# Varying a minibinder against an anti-sigma factor antagonist

The target was an anti-sigma factor antagonist from Bacillaceae.

Target sequence: MSLSVQKEIQDSKVILKIKGVLDITTTSIINPYLEDLGDIEALVLDLSQLEFIDSTGIGSIMSAIYLSDEKKFKLVLQGMDELTNEVFETVGLYKILEVYQGEVV

Starting minibinder sequence: SERETIDFILPTMIKYLRDLAENYPEPSVQQLVRDILQEIIDIIEDGKNVLEKLNALDKRLIREFIRIKRAQ

This is the structural model for those sequences.
């Protein structure tokens, strides 16, 4: 139904823990967190509490990948369950992440 | 913009449909792929509430994709 984001800061690393549904109605919630990163070395998107994602939600993750190249930080994705991995693999998200030197943990 | 969002949703939907068509020879899955492709065409040709209708279809397709993958 809705989305919540928990932000944790560890020196030059920001962790965004995403809970709930990432879709067309909730992408506006995550965008400010991406805009408010400052000078960081790494951004971790933790998807362990993600319940559902649609193509618009995937677009938000793609935007974070492009931002990591623009602002020169490392993007790390973690916490994906097996079915989320299937979705990301199928749409080519992991190939794009690899091109931009991101990491899956 | 609405047009930019549509231009992102459509190719993403095609990737799910292609994966299902290529990997699941079952007649029911093949028919699902054809039905969703026809629904996409109908939405575009009608031209009314395209983003809303495509977003709803996108969510339905992702749920079907997950259901089919889980059954393996």
């Amino acid at each position: 139904m809705s989305l919540s984001v928990q932000k944790e800061i560890q020196d030059s690393k920001v962790i965004l823990k995403i809970k709930g549904v990432l879709d067309i109605t909730t992408t506006s919630i995550i965008n400010p967190y991406l805009e408010d990163l400052g000078d960081i070395e790494a951004l971790v998107l933790d998807l362990s509490q993600l319940e559902f994602i649609d193509s618009t939600g995937i677009g938000s993750i793609m935007s974070a990948i492009y931002l990591s190249d623009e602002k020169k930080f490392k993007l790390v994705l973690q916490g994906m369950d097996e079915l989320t991995n299937e979705v990301f693999e199928t749409v080519g998200l992991y190939k794009i992440l690899e091109v931009y030197q991101g990491e899956v943990v | 913009s609405e047009r930019e969002t549509i231009d992102f949703i459509l190719p993403t939907m095609i990737k799910y449909l292609r994966d299902l068509a290529e990997n699941y020879p079952e007649p029911s899955v093949q028919q699902l792929v054809r039905d969703i492709l026809q629904e996409i065409i109908d939405i575009i040709e009608d031209g009314k509430n395209v983003l809303e209708k495509l977003n709803a279809l996108d969510k339905r397709l992702i749920r079907e994709f997950i259901r089919i993958k889980r059954a393996q």

All structures and binding effects here were computed, not measured, and may be mistaken.

Round 1. The changes were F8→N + K69→L. F8, in the binder's first helix, lay against target S55, I58, G59 and M62, while K69, in the third helix, formed a salt bridge with target E86. The result was a large predicted loss, and the starting design remained the parent sequence. The variant could not be placed reliably on the target. Losing either the nonpolar contact or the charge pair could have been responsible.

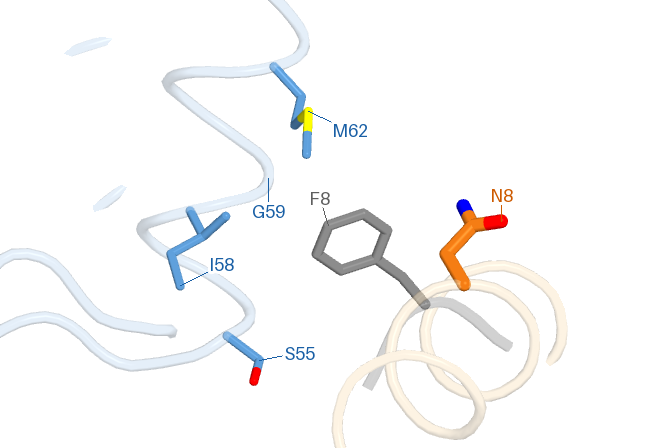
F8→N overlaid on the parent's pose near target S55, I58, G59 and M62, with the old side chain in gray, the new one in orange and target residues in blue. In every panel, a dashed line is a polar contact in that particular model; the description keeps to bonds found in a majority of the models.

Round 2. Y16→V + K59→W replaced a tyrosine touching target V87 and V91, and a lysine that met target D23, F52 and D54 and paired its charge with D23. The modelled interface deteriorated sharply, and both changes were dropped. No dependable binding arrangement emerged. Valine may have been too short, and tryptophan offered no positive charge to the aspartates, but their effects could not be separated.

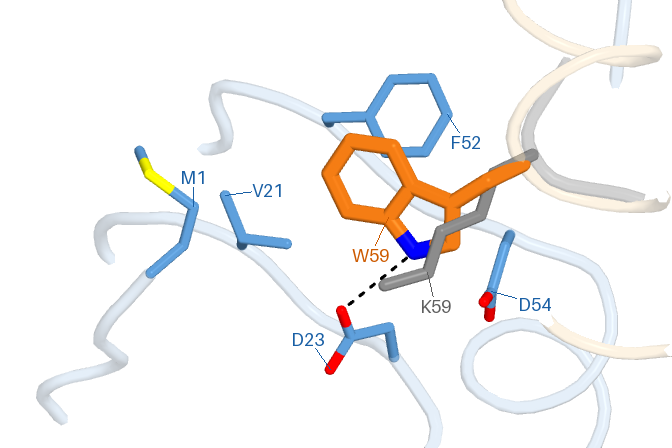
K59→W beside target residues including D23, F52 and D54.

Round 3. K15→F replaced a lysine that rested on target V91 and hydrogen-bonded to its backbone. Predicted affinity decreased, so the lysine stayed. Phenylalanine touched target T90 and V91 but made no hydrogen bond, suggesting that the added nonpolar contact did not make up for the polar one.

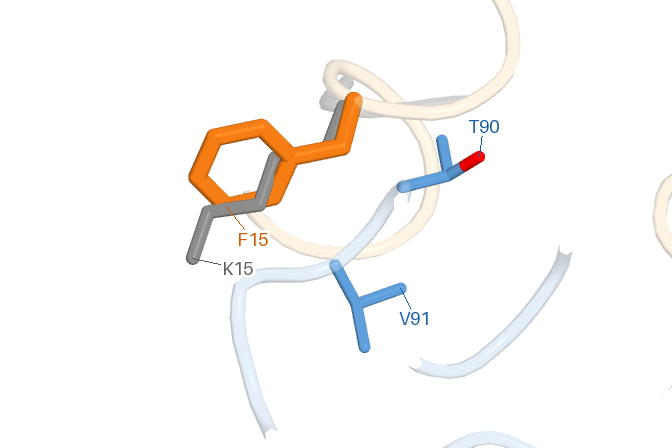
K15→F next to target T90 and V91.

Round 4. Next came Y16→I + D19→I, where the tyrosine had contacted target V87 and V91 and the aspartate had contacted target T90. The variant was inferior by the score and was set aside. Binder I19 still met T90, but I16 reached only V91. Isoleucine branches close to the backbone and may have fitted this patch poorly, although either change could have caused the loss.

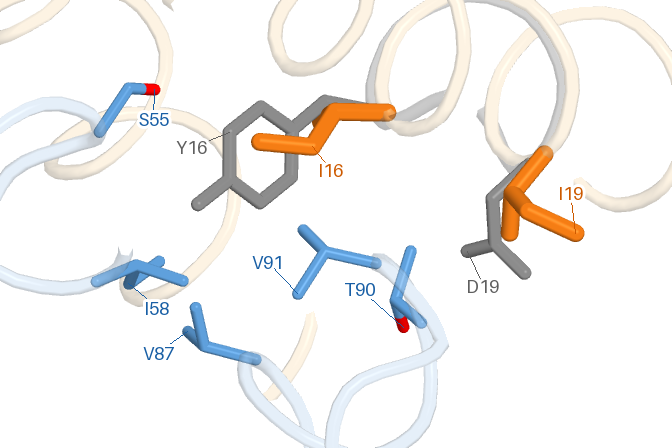
Y16→I + D19→I with target S55, I58, V87, T90 and V91.

Round 5. F65→Y + K69→N altered the binder's third helix, where F65 lay across target E86, V87 and T90, and K69 paired with E86. Predicted affinity decreased greatly, and neither change was kept. The variant's position on the target was too uncertain to read contacts from. An added hydroxyl in a partly nonpolar site and a missing salt bridge were both plausible causes.

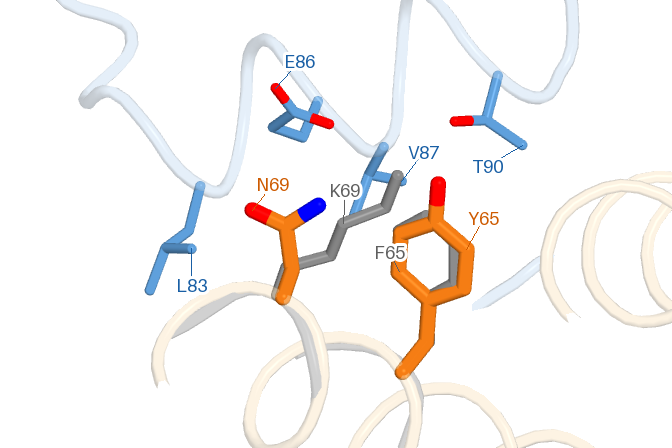
F65→Y + K69→N overlaid on the parent's pose, with target L83, E86, V87 and T90.

Round 6. K59→Y changed only the lysine that sat against target D23, F52 and D54. This brought a predicted loss, leaving the parent sequence as it was. There was no trustworthy placement for the complex. Both aromatic replacements tried here gave up the charge behind the salt bridge to D23, so this acidic patch probably favored a positive partner.

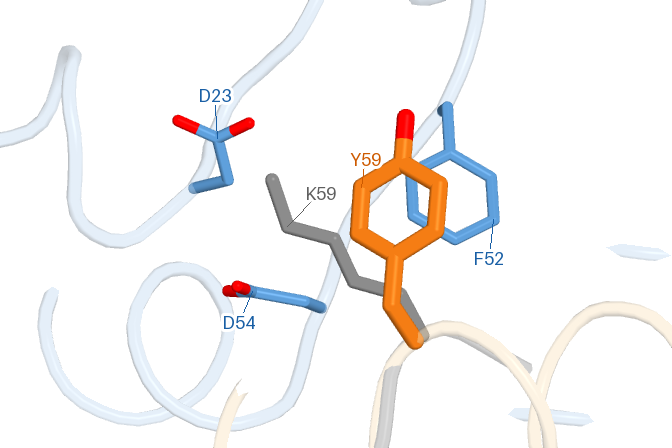
K59→Y beside target D23, F52 and D54.

Round 7. Y16→L exchanged the tyrosine on target V87 and V91 for a leucine. The modelled interface improved, and the variant became the parent sequence. L16 settled against target T90 and V91, while binder K59 gained a salt bridge to target D54. Leucine is smaller than tyrosine and branches farther from the backbone than valine or isoleucine, which may have let the helix seat better. The comparison with those two was imperfect, since each had come with a second change.

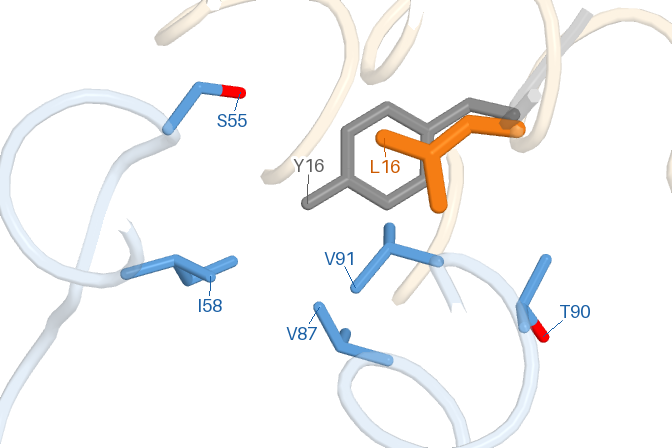
Y16→L among target S55, I58, V87, T90 and V91.

Round 8. T12→L replaced a small polar residue touching target S55 and V91. It produced a predicted gain and was carried forward. Leucine kept both contacts and also reached target I58, while binder F8 lost touch with S55 and I58. The longer nonpolar side chain probably filled the space between I58 and V91 more fully, and leucine also tends to suit helices better than threonine does.

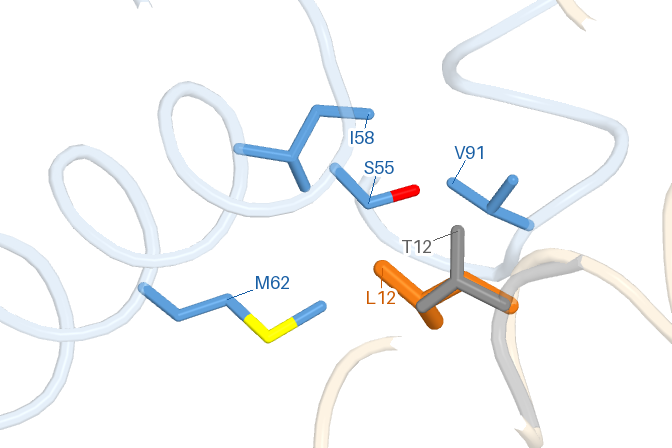
T12→L with target S55, I58, M62 and V91.

Round 9. F8→L removed an aromatic ring that by then rested only on target G59 and M62. The variant was superior by the score and took over as the parent sequence. L8 touched G59, and binder L12 now reached M62, although binder K15 lost its hydrogen bond to the backbone of target V91. A smaller but still nonpolar residue at position 8 may have left more room for L12.

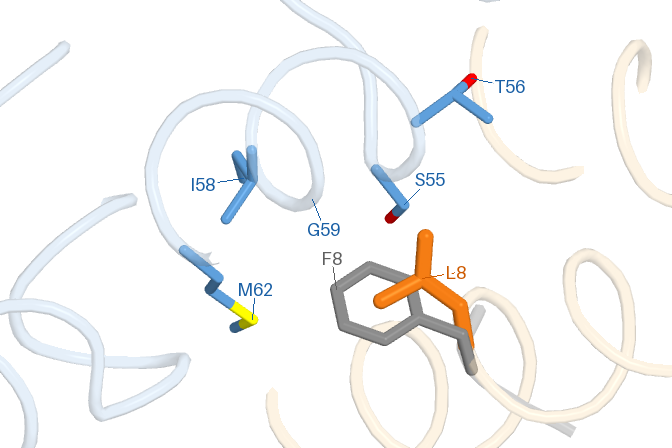
F8→L near target S55, T56, I58, G59 and M62.

Round 10. L51→S put a serine in place of the third-helix leucine that leaned on target I24. Predicted affinity decreased, and the leucine was retained. Serine made no lasting contact with the target. Binder N55 picked up a hydrogen bond to target T56, but this apparently did not repay the loss of nonpolar cover over I24.

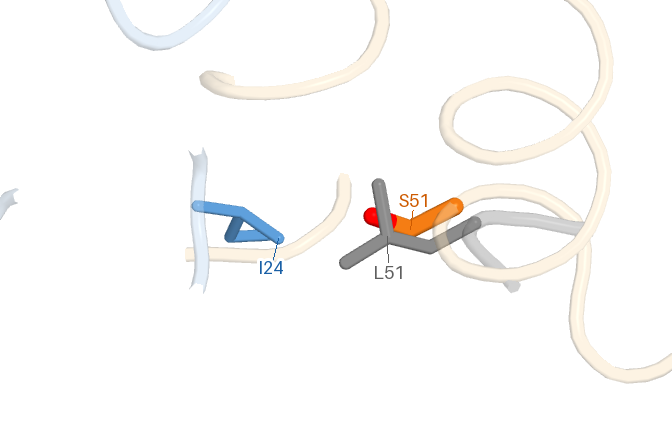
L51→S beside target I24.

Round 11. N55→T changed an asparagine that touched target I24 and had hydrogen-bonded to target D54. Predicted affinity was essentially unchanged, so the parent sequence stood. Threonine only grazed target I24 and T56, while binder I9 came into contact with target S55. Either the asparagine's contacts contributed little or the new contact offset their loss.

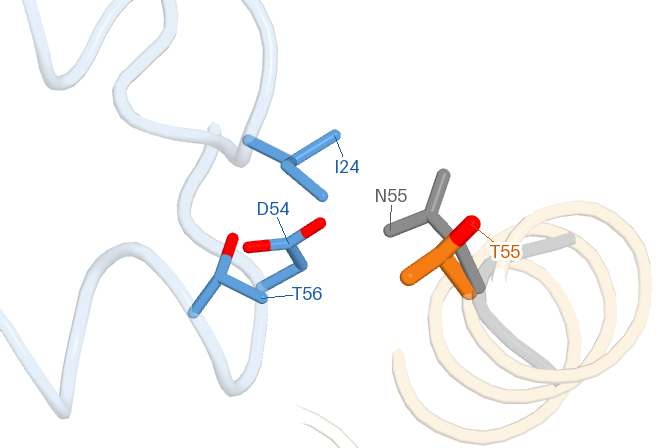
N55→T with target I24, D54 and T56.

Round 12. In L54→V + I66→M, the leucine had no persistent target contact, and the isoleucine lay against target L83 and V87. Together the changes gave a predicted gain, and both entered the parent sequence. V54 stayed off the target, M66 kept the same partners, and binder I9 gained contact with target S55. Flexible methionine might have fitted its patch better, or valine might have adjusted the binder's own packing, but neither was tested alone.

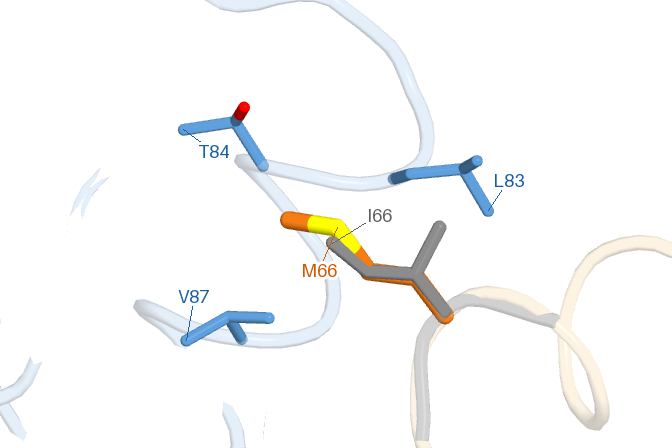
I66→M against target L83, T84 and V87.

Round 13. L12→T restored the original threonine where leucine had been contacting target S55, I58, M62 and V91. The modelled interface deteriorated, and L12 was kept. Threonine held on to S55 and V91 but fell short of I58 and M62. This mirrored round 8 and supported the idea that position 12 needed enough nonpolar length to reach that target helix.

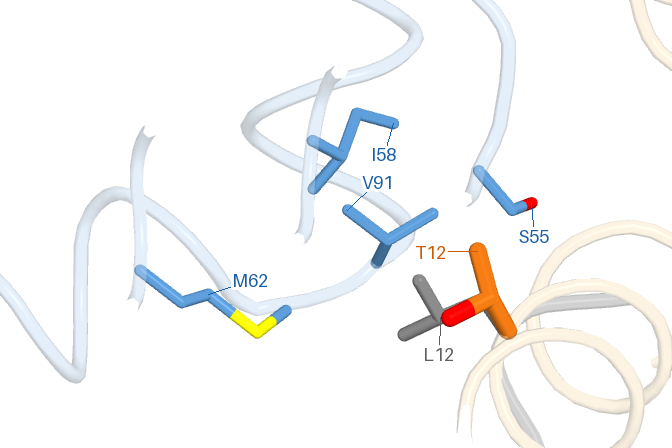
L12→T with target S55, I58, M62 and V91.

Round 14. Y24→V changed a binder loop residue that had no regular contact with the target. Predicted affinity increased, making this variant the parent sequence. Valine did not engage the target either, so the contacts did not explain the gain.

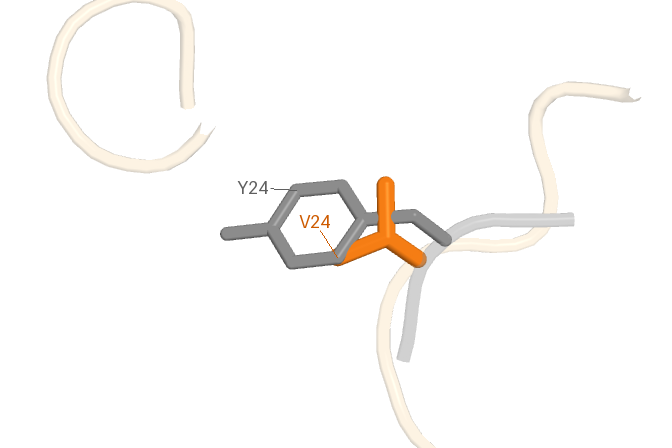
Y24→V in the binder, with no target residue near enough to be drawn.

Round 15. D19→H swapped the aspartate resting on target T90 for a histidine. The two designs were about level by the score, and the aspartate remained. Histidine touched the same threonine, which suggested that this contact did not depend on a negative charge.

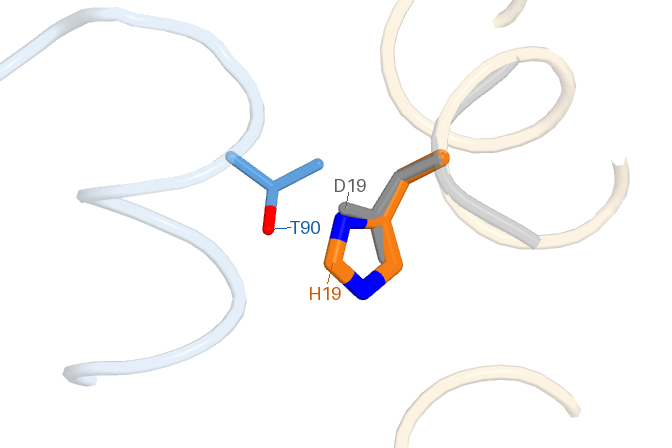
D19→H next to target T90.

Round 16. L16→K introduced a positive charge where leucine had sat against target T90 and V91. A large predicted loss followed, and the change was discarded. Lysine merely brushed target S55, T90 and V91, and binder D58 no longer pressed against S55. The likely reason was the cost of putting a charged group against a largely nonpolar patch while giving up leucine's close fit.

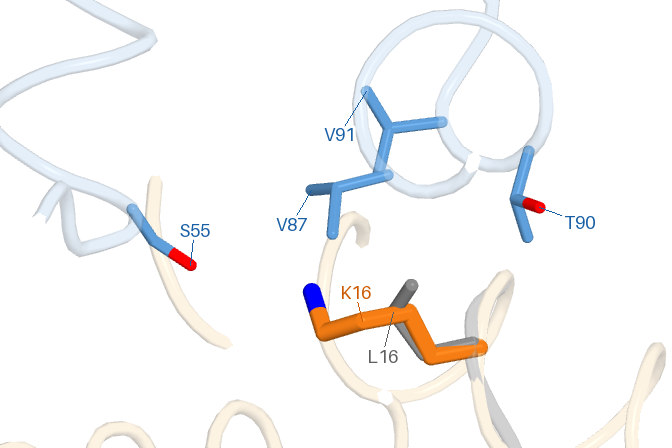
L16→K near target S55, V87, T90 and V91.

Round 17. I9→W + L51→I replaced an isoleucine touching target S55 and T56, and the leucine covering target I24. The pair was inferior by the score and was not adopted. W9 met I24 and S55 and hydrogen-bonded to T56, but I51 only skimmed I24, and binder N55 lost contact with it. The bulky tryptophan may have crowded its neighbors, or isoleucine may have lacked leucine's reach.

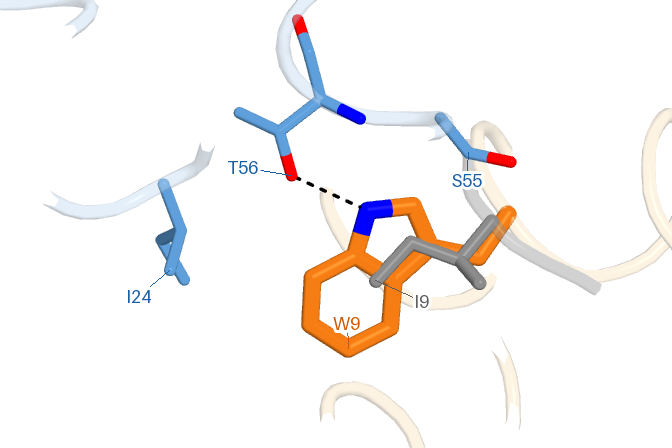
I9→W with target I24, S55 and T56.

The best design overall came from round 14 and carried F8→L + T12→L + Y16→L + Y24→V + L54→V + I66→M. It was far superior to the start by the score, and its interface was predicted with confidence.

Final sequence: SERETIDLILPLMIKLLRDLAENVPEPSVQQLVRDILQEIIDIIEDGKNVLEKVNALDKRLIREFMRIKRAQ

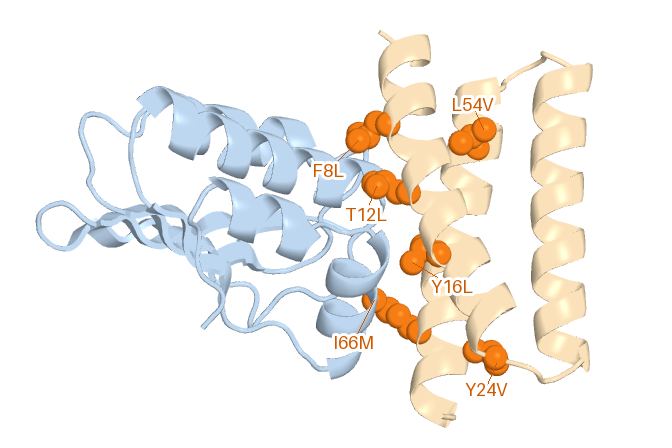
The whole final complex, with the target in pale blue, the binder in pale orange and side chains that differ from the start as orange spheres.

Against this target, the predictions favored a stripe of medium-sized nonpolar side chains along the binder's first helix. Leucines at positions 8, 12 and 16 each gave a gain as a single change, and together they covered target S55, I58, G59, M62, T90 and V91. Binder position 15 did better as lysine than as phenylalanine, while position 19 accepted aspartate or histidine.

On the binder's third helix, the predictions favored leucine at 51 over target I24 and a positive charge at 59 beside target D23 and D54. Position 55 tolerated asparagine or threonine. In the final model, binder D58 hydrogen-bonded to target S55, binder I62 and R63 lay against target F52, and binder F65, M66 and R70 lined the target helix bearing L83 and V87. None of those six was changed alone, so their individual importance remained uncertain.

The clearest choice to avoid, by these predictions, was lysine at binder position 16, followed by small polar residues at 12 or 51 and aromatic rings in place of the lysines at 15 or 59. The pairs F8→N + K69→L and F65→Y + K69→N were also strongly disfavored, although the blame could not be assigned within either.